Side-chain replacements in a minibinder designed against ureidoglycolate lyase

The target was ureidoglycolate lyase from Rhodobacterales, an enzyme of purine breakdown, and the binder was a miniprotein of 64 residues. All structures and effects on binding described here came from a prediction model, and none was measured in the laboratory.

Target sequence: MTMTLPEILIASDEGFAPYGALIRHAGGAGRSYADLATADMASETRPRLWTVHRAPDPGGVALTGLERHPLSAQSFLPLGAVTLLAAVCPTLPDGGPDLAAMQAFILPPGTGISYRRGTWHHGLISLDAPCDIAVFMGCKSADEDTELFVLPERIDFPAGDIPRR

Starting binder sequence: MSLTIEEQREPGLIVRIEPGMTAEELLEELIAVARARGIDVESPEFQRVLALQAESIRKEIRER

Computed backbone of the complex, before any changes:
Amino acid sequence: MTMTLPEILIASDEGFAPYGALIRHAGGAGRSYADLATADMASETRPRLWTVHRAPDPGGVALTGLERHPLSAQSFLPLGAVTLLAAVCPTLPDGGPDLAAMQAFILPPGTGISYRRGTWHHGLISLDAPCDIAVFMGCKSADEDTELFVLPERIDFPAGDIPRR
Amino acid sequence: MSLTIEEQREPGLIVRIEPGMTAEELLEELIAVARARGIDVESPEFQRVLALQAESIRKEIRER
Repeated sequence: MTMTLPEILIASDEGFAPYGALIRHAGGAGRSYADLATADMASETRPRLWTVHRAPDPGGVALTGLERHPLSAQSFLPLGAVTLLAAVCPTLPDGGPDLAAMQAFILPPGTGISYRRGTWHHGLISLDAPCDIAVFMGCKSADEDTELFVLPERIDFPAGDIPRR
Repeated sequence: MSLTIEEQREPGLIVRIEPGMTAEELLEELIAVARARGIDVESPEFQRVLALQAESIRKEIRER
């Protein structure tokens, strides 16, 4: 099977809606609630919050596997103003990722996301600078409920092909 | 016909990452899942997949 590079889009509320929601302030007065992050959890889970560190890979931008969390939405909140790449897939009727329909999104600096429960995704990739990212999801004790799908071949993005705007 | 490593009868090779799992344990689990699904784990095709993905699996475990 020959895999085509996914189209890379700048994230928008409409474009990301099949997979989850963006977390960012809408501007102006008031609050912008991230309701998906807390509403889409199985009752046996408890919320956990941790941090991870992401830095650009000197070898370039590549995807090697996808993961999903069947019991909870998962949210990512950058703790710095860096540009992140998110890659997601629709789910096939058999439960696996639809690799032919993979989409990639550029998250503008400071933009977080929530993935819907069970969404196939790659871990966030920092494109230009290191960043800590807060991760929030429902877990069963120490179990992060991670299912890993190993891609049949890695997907490499040529350095000049990743838009920033 | 589009095929995953698991030949389309099941989702592709999907494994759970357990708390405290080492990269070697995850690779062993991947092989066990493949074998249980009837994949010839000795085949050049499957061995190529393991070789290509081994470093990324080690990285995945290190990041946890």

The site centred on a target strand running from Glu147 to Val150, preceded by an acidic loop containing Asp143, Glu144 and Asp145. The starting binder laid its own strand alongside and brought its third helix against the neighbouring surface. Each candidate was compared with the parent sequence, meaning the best design up to that point.

The first candidate carried I17Y. Binder Ile17, just beyond the strand, shared a backbone hydrogen bond with target Thr146 and rested against it. The replacement was predicted to destabilize the complex severely and was discarded. No reliable binding arrangement emerged, possibly because an aromatic ring was too bulky for the end of the strand pairing.

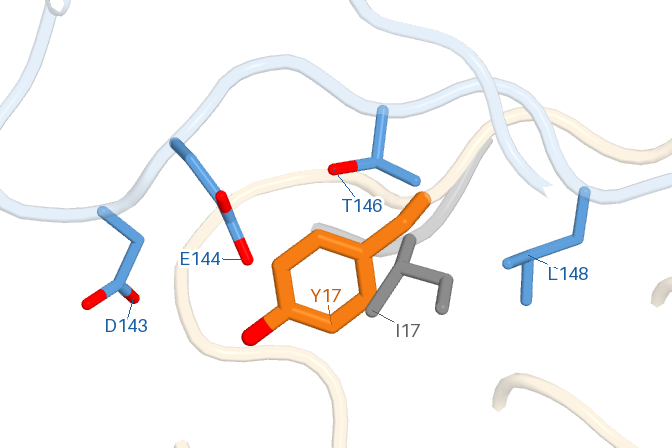
I17Y beside target Asp143, Glu144, Thr146 and Leu148, with the old side chain in gray, the new one in orange and target residues in blue, as in all close-ups. Here and below, any dashes link polar atoms that lie close in one sampled model; only those that persist from model to model count as bonds in the text.

V15F/I17V/P19W altered the same stretch. Binder Val15 had paired through its backbone with target Leu148, Ile17 with Thr146, and Pro19 had leaned on target Ala142 and Asp143. This candidate was a far poorer predicted binder, and the model could not place it with confidence. Added bulk may have disturbed the pairing, although no single replacement could be blamed.

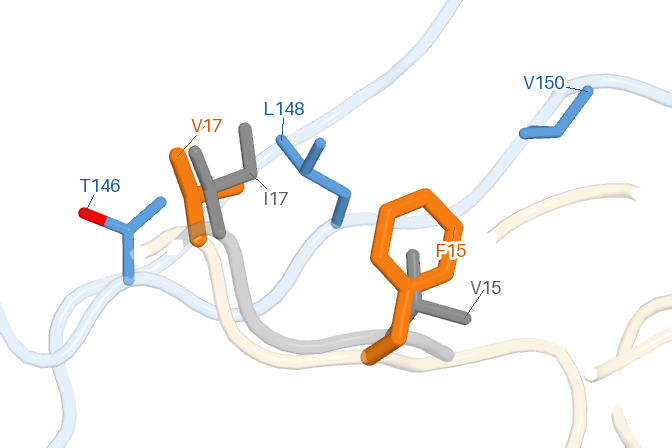
I17V and V15F with target Thr146, Leu148 and Val150.

In L13F/K59R, the binder's strand residue Leu13 had only grazed target Leu148, Phe149 and Val150, while Lys59 in the third helix had no persistent partner. The pair was predicted to stabilize the complex and became the parent sequence. Phe13 formed a backbone hydrogen bond with target Val150, extending the pairing, and binder Val49 and Leu52 settled against target Pro152 and Glu153. Arg59 remained unengaged. Phenylalanine, which favours strand conformations, was the likelier contributor, but it was not tested alone.

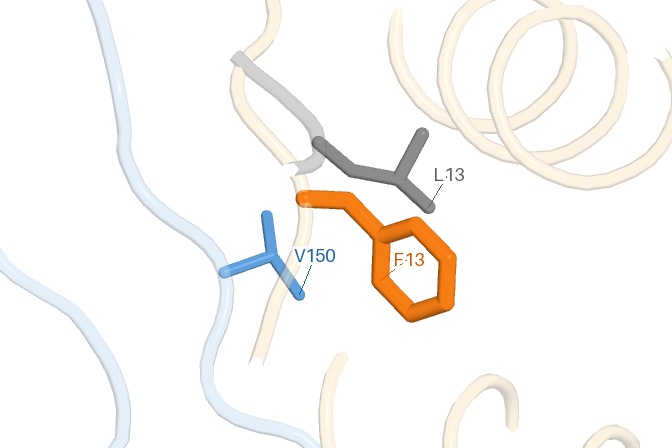
L13F with target Val150.

The next candidate was I5F/E63R. Ile5, in the binder's first helix, had no regular contact, whereas Glu63, at the end of the third, formed a salt bridge with target Arg54. The design underperformed badly in silico. Phe5 reached target Pro152, but Arg63 now put a positive charge beside Arg54, a plausible source of repulsion.

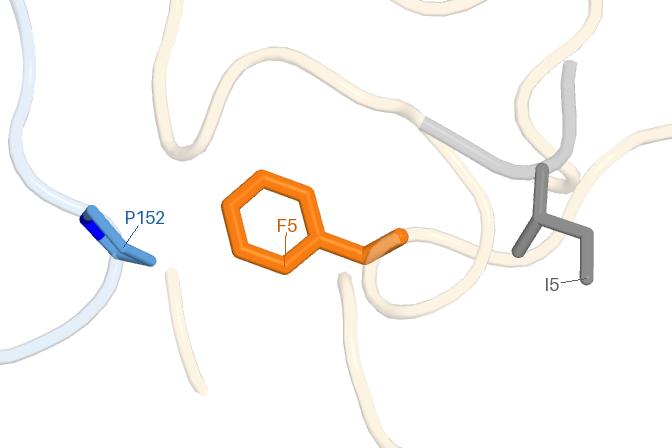
I5F with target Pro152, the old binder overlaid on the new pose.

E63R was then made alone, again replacing the partner of target Arg54. By the model, this candidate was much less likely to bind, and it had no dependable docked position. The charge reversal was thus sufficient for a large loss, presumably because it turned attraction into repulsion.

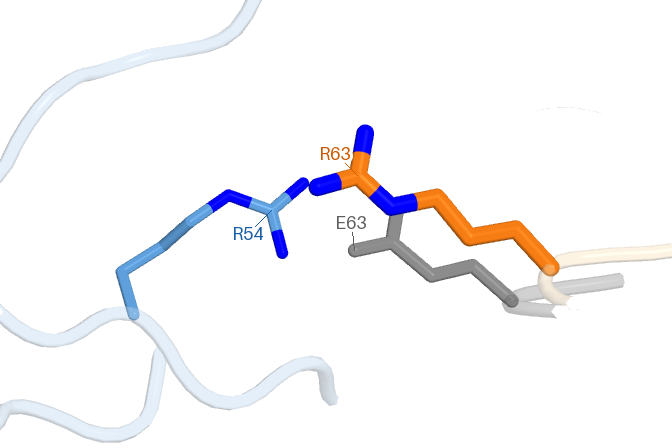
E63R with target Arg54.

V15W/I17F/Q53F introduced aromatic residues across the interface. Binder Val15 and Ile17 had lain along target Leu148 and Thr146, and Gln53 in the third helix had hydrogen bonded to the backbone of target Thr64 and Leu151. Predicted binding was far poorer, and the parent sequence stayed. The complex could not be modelled convincingly. Crowding along the strand and removal of the glutamine amide were both possible causes.

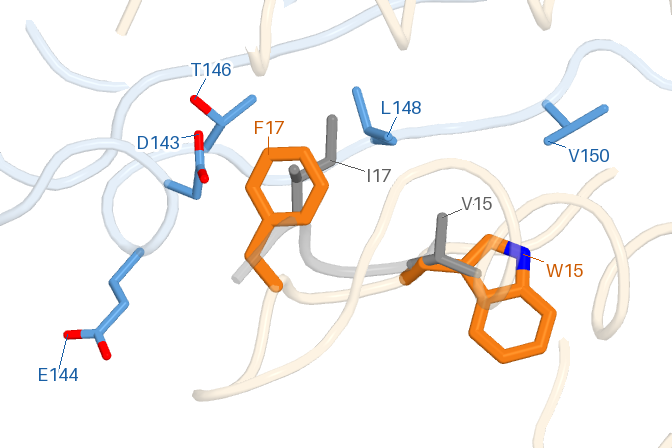
I17F and V15W with target Asp143, Glu144, Thr146, Leu148 and Val150.

T4S/I14R/V15L followed. Binder Thr4 had no lasting contact, Ile14 lay against target Trp120 and Phe149, and Val15 paired with target Leu148. The candidate outperformed the parent sequence in silico and replaced it. Arg14 ran along target Phe149, Gly95 and Gly96, hydrogen bonded to the backbone of Asp94 and formed a salt bridge with Glu147, despite the nearby positive charge of Arg68. Leu15 preserved the pairing and also reached target Val150, while Ser4 stayed free. Arginine's long stem and charged tip appeared to suit this mixed surface, though its share of the gain was not isolated.

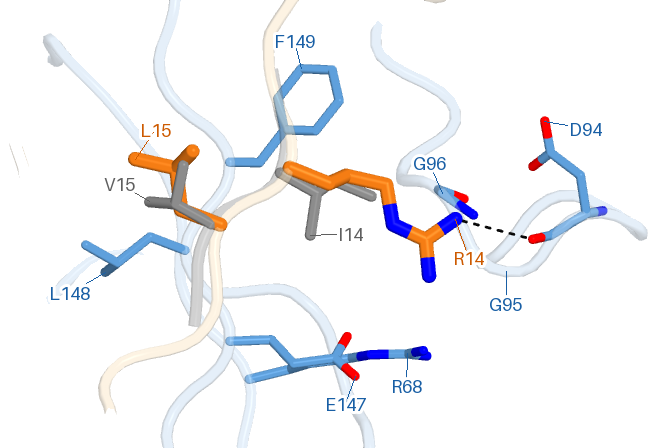
I14R and V15L with target Arg68, Asp94, Gly95, Gly96, Glu147, Leu148 and Phe149.

P11Y/F13L/R14I restored the starting residues at positions 13 and 14 and changed binder Pro11, which touched target Leu99 and Phe149. Phe13 had paired with target Val150, and Arg14 had bridged to Glu147. The combination was predicted to destabilize the complex strongly. Tyr11 met target Pro152, but Leu13 lost the backbone bond and Ile14 returned to Trp120 and Phe149 without the polar contacts. This supported a role for Phe13 and Arg14, although the tyrosine may also have contributed.

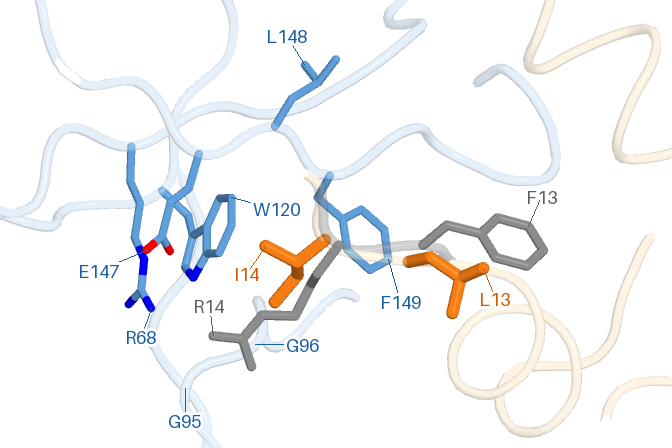
R14I and F13L with target Arg68, Gly95, Gly96, Trp120, Glu147, Leu148 and Phe149.

I17K placed a lysine where the binder's isoleucine adjoined target Thr146. It was a poorer predicted binder and was set aside. Lys17 kept the backbone bond and touched target Thr146 and Leu148, but binder Arg64 lost its hydrogen bond to Thr146. A flexible, charged chain may have supported this corner less well than a compact hydrophobic one.

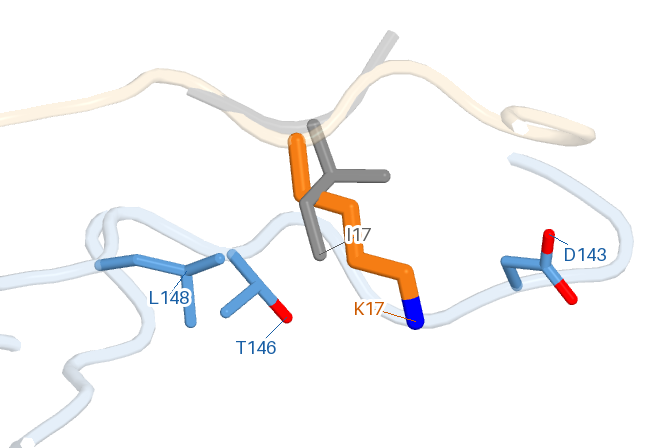
I17K with target Asp143, Thr146 and Leu148.

R64S shortened the binder's C-terminal residue, which had lain against target Asp143, formed a salt bridge with Glu144 and hydrogen bonded to Thr146. The model judged the candidate far less likely to bind. Ser64 found no stable partner, and the more distant contacts of binder Pro11, Val49 and Leu52 also lapsed. Serine presumably lacked the reach and charge to anchor the helix to the acidic loop.

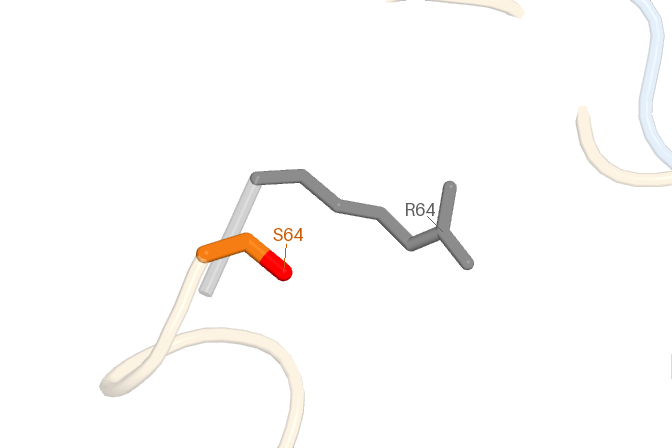
R64S, with the old binder overlaid on the new pose.

P11R replaced the proline at the end of the binder's first helix, which sat against target Leu99 and Phe149. This candidate was a better predicted binder and was adopted as the parent sequence. Arg11 itself merely brushed target Pro152. The new contacts arose near the binder's N-terminus, where Leu3 met target Pro152 and formed a backbone hydrogen bond to Glu153, and Ile5 reached target Met3. Removing the proline's backbone constraint may have let this segment settle onto the target.

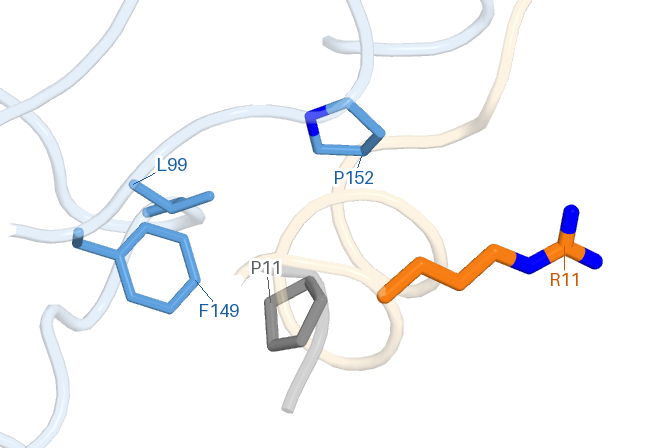
P11R with target Leu99, Phe149 and Pro152.

In I5F/R9L/E63R, binder Ile5 had nestled among target Met3, Leu99 and Ala100, Arg9 had lain on target Leu92, and Glu63 had paired with Arg54. The design underperformed by a wide margin in silico. The binder shifted, Phe5 had no consistent contact, Leu9 scarcely reached target Pro152, and Leu3 came away from Pro152 and Glu153. Arg63 again faced target Arg54, which might alone have explained the loss.

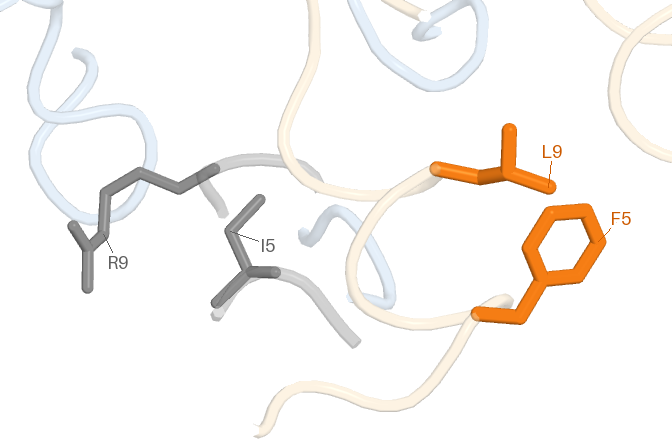
I5F and R9L, with the old binder overlaid on the new pose.

R9M/R14H/R16A exchanged three binder arginines. Arg9 had contacted target Leu92, Arg14 had spanned Asp94 and Glu147, and Arg16 had only skirted Asp145 to Glu147. A large destabilization was predicted. His14 touched target Trp120 and Phe149 and hydrogen bonded to Glu147, but gave up the salt bridge and the Asp94 loop. Met9 and Ala16 made only marginal contact, and the binder moved, releasing Leu3. Lost reach and positive charge were plausible causes that could not be apportioned among the replacements.

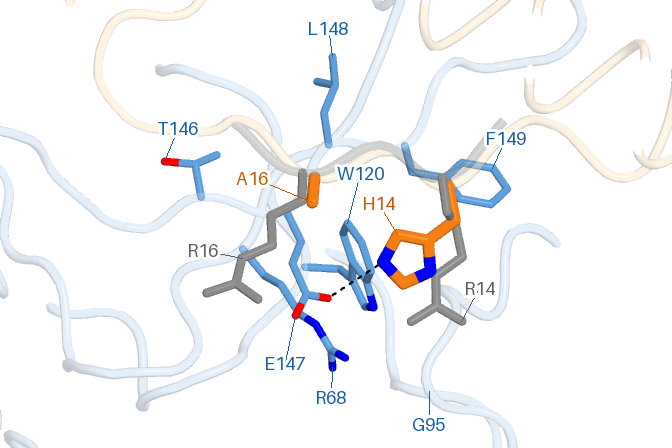
R14H and R16A with target Arg68, Gly95, Trp120, Thr146, Glu147, Leu148 and Phe149.

R9F/R64K changed the binder residue lying on target Leu92 and the one bonded to target Glu144 and Thr146. By the model, binding became much less likely. Lys64 formed salt bridges with target Glu67 and Glu144 but lacked arginine's hydrogen bonds, and Phe9 left Leu92. As in the other candidates altered at position 9, the binder shifted and Leu3 detached, suggesting that Arg9 helped to position the N-terminal segment. It was never replaced alone, however.

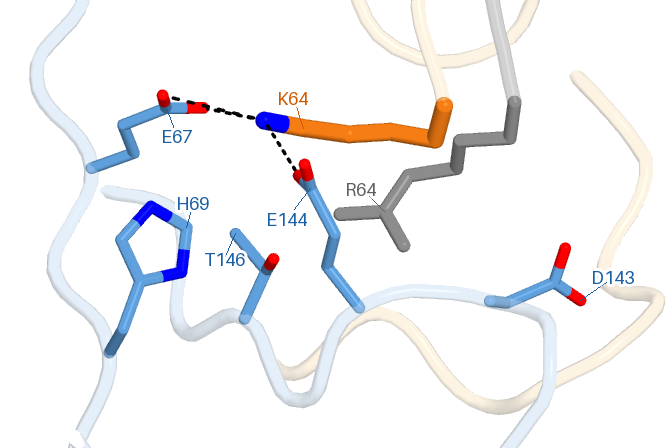
R64K with target Glu67, His69, Asp143, Glu144 and Thr146.

R64H put histidine in place of the binder arginine that engaged target Glu144 and Thr146. The candidate underperformed in silico and was not kept. His64 left the acidic loop and lay only loosely near target His53 and Arg54. Being shorter and mostly uncharged, it probably could not reproduce arginine's interactions.

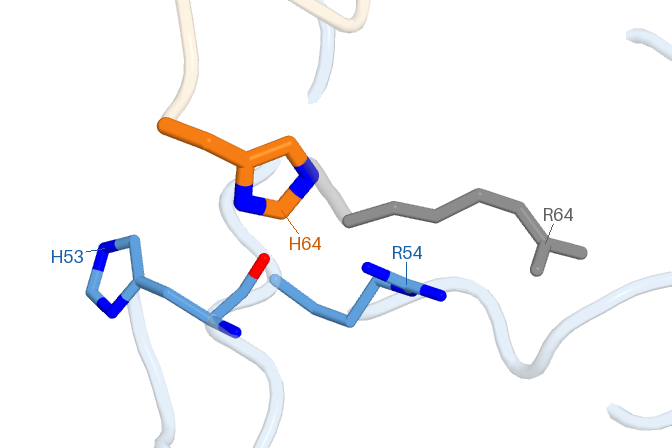
R64H with target His53 and Arg54, the old binder overlaid on the new pose.

In Q8L/I17K, binder Gln8 had touched target Pro152 and hydrogen bonded to the backbone of Glu153, while Ile17 lay against Thr146 and Leu148. Predicted binding was essentially unchanged, so the parent sequence was retained. Leu8 traded its hydrogen bond for contact with target Ile155. Lys17 gained a salt bridge with target Asp143, while binder Arg64 again lost its bond to Thr146. Gains and losses may have cancelled, but the changed parent sequence prevented crediting Leu8 with offsetting the lysine.

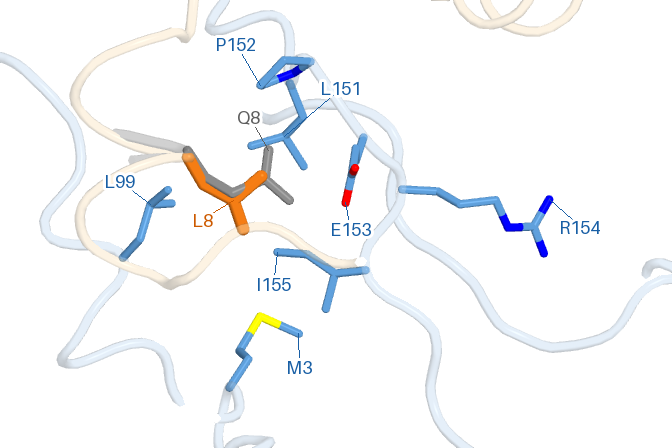
Q8L with target Met3, Leu99 and Leu151 to Ile155.

I5F was next made singly, enlarging the binder residue that sat among target Met3, Leu99 and Ala100. It was neither a better nor a poorer predicted binder, and was not carried forward. Phe5 kept Leu99 and Ala100 and spread onto target Thr4, Leu5, Pro6 and Ile155. This patch apparently accepted either hydrophobic residue, pointing to the accompanying replacements as the cause of the earlier losses.

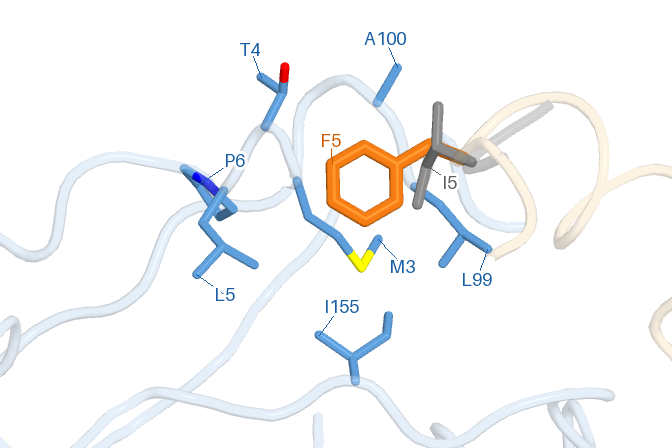
I5F with target Met3, Thr4, Leu5, Pro6, Leu99, Ala100 and Ile155.

G12I added a side chain in the loop before the binder's strand, where glycine made only glancing contact with target Phe149, Val150 and Pro152. The replacement was predicted to destabilize the complex greatly, leaving no trustworthy placement. The sparse contacts did not explain this. The turn may have required a backbone conformation open to glycine but unfavourable for a branched residue.

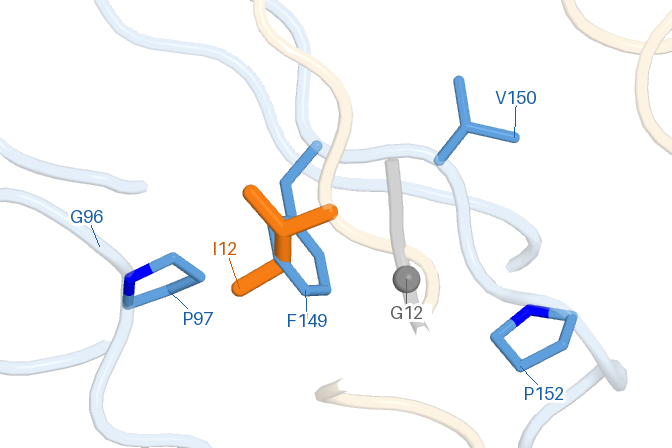
G12I with target Gly96, Pro97, Phe149, Val150 and Pro152, the variant overlaid on the earlier design's pose.

R11G/E18K changed two peripheral binder residues, Arg11 near target Pro152 and Glu18 near target Asp143. The candidate performed about equally in silico, and the parent sequence stood. Both new residues remained at the fringe of the interface. The tolerance of glycine was consistent with P11R having helped through loss of the proline more than through the arginine side chain.

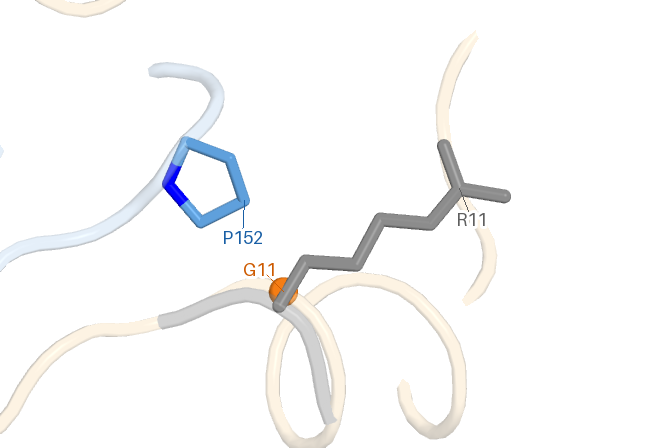
R11G with target Pro152.

The best design overall therefore carried T4S/P11R/L13F/I14R/V15L/K59R. It was a far better predicted binder than the starting sequence, and its interface was modelled with confidence.

Final binder sequence: MSLSIEEQRERGFRLRIEPGMTAEELLEELIAVARARGIDVESPEFQRVLALQAESIRREIRER

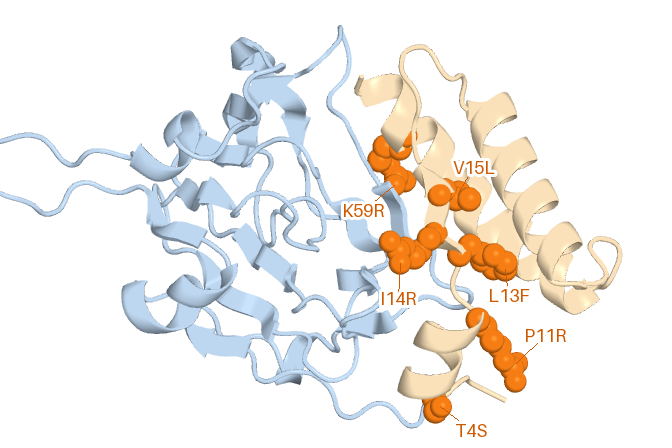
The whole final complex, with the target in pale blue, the binder in pale orange and side chains that differ from the start as orange spheres.

Taken together, the predictions favoured a binder that paired its backbone with target Val150, Leu148 and Thr146, using phenylalanine at position 13 and moderately sized aliphatic residues at 15 and 17. They favoured arginine at binder position 14, reaching target Glu147 and the Asp94 loop, and a third helix offering Glu63 to target Arg54 and Arg64 to target Glu144 and Thr146. The binder's N-terminal segment did best with Gly12 retained, proline removed from position 11 and, less certainly, Arg9 kept against target Leu92, while position 5 accepted isoleucine or phenylalanine. The features to avoid, by the model, were a positive charge facing target Arg54, a shorter residue at binder position 64, a branched residue at 12, and aromatic bulk at 17 and probably at 15.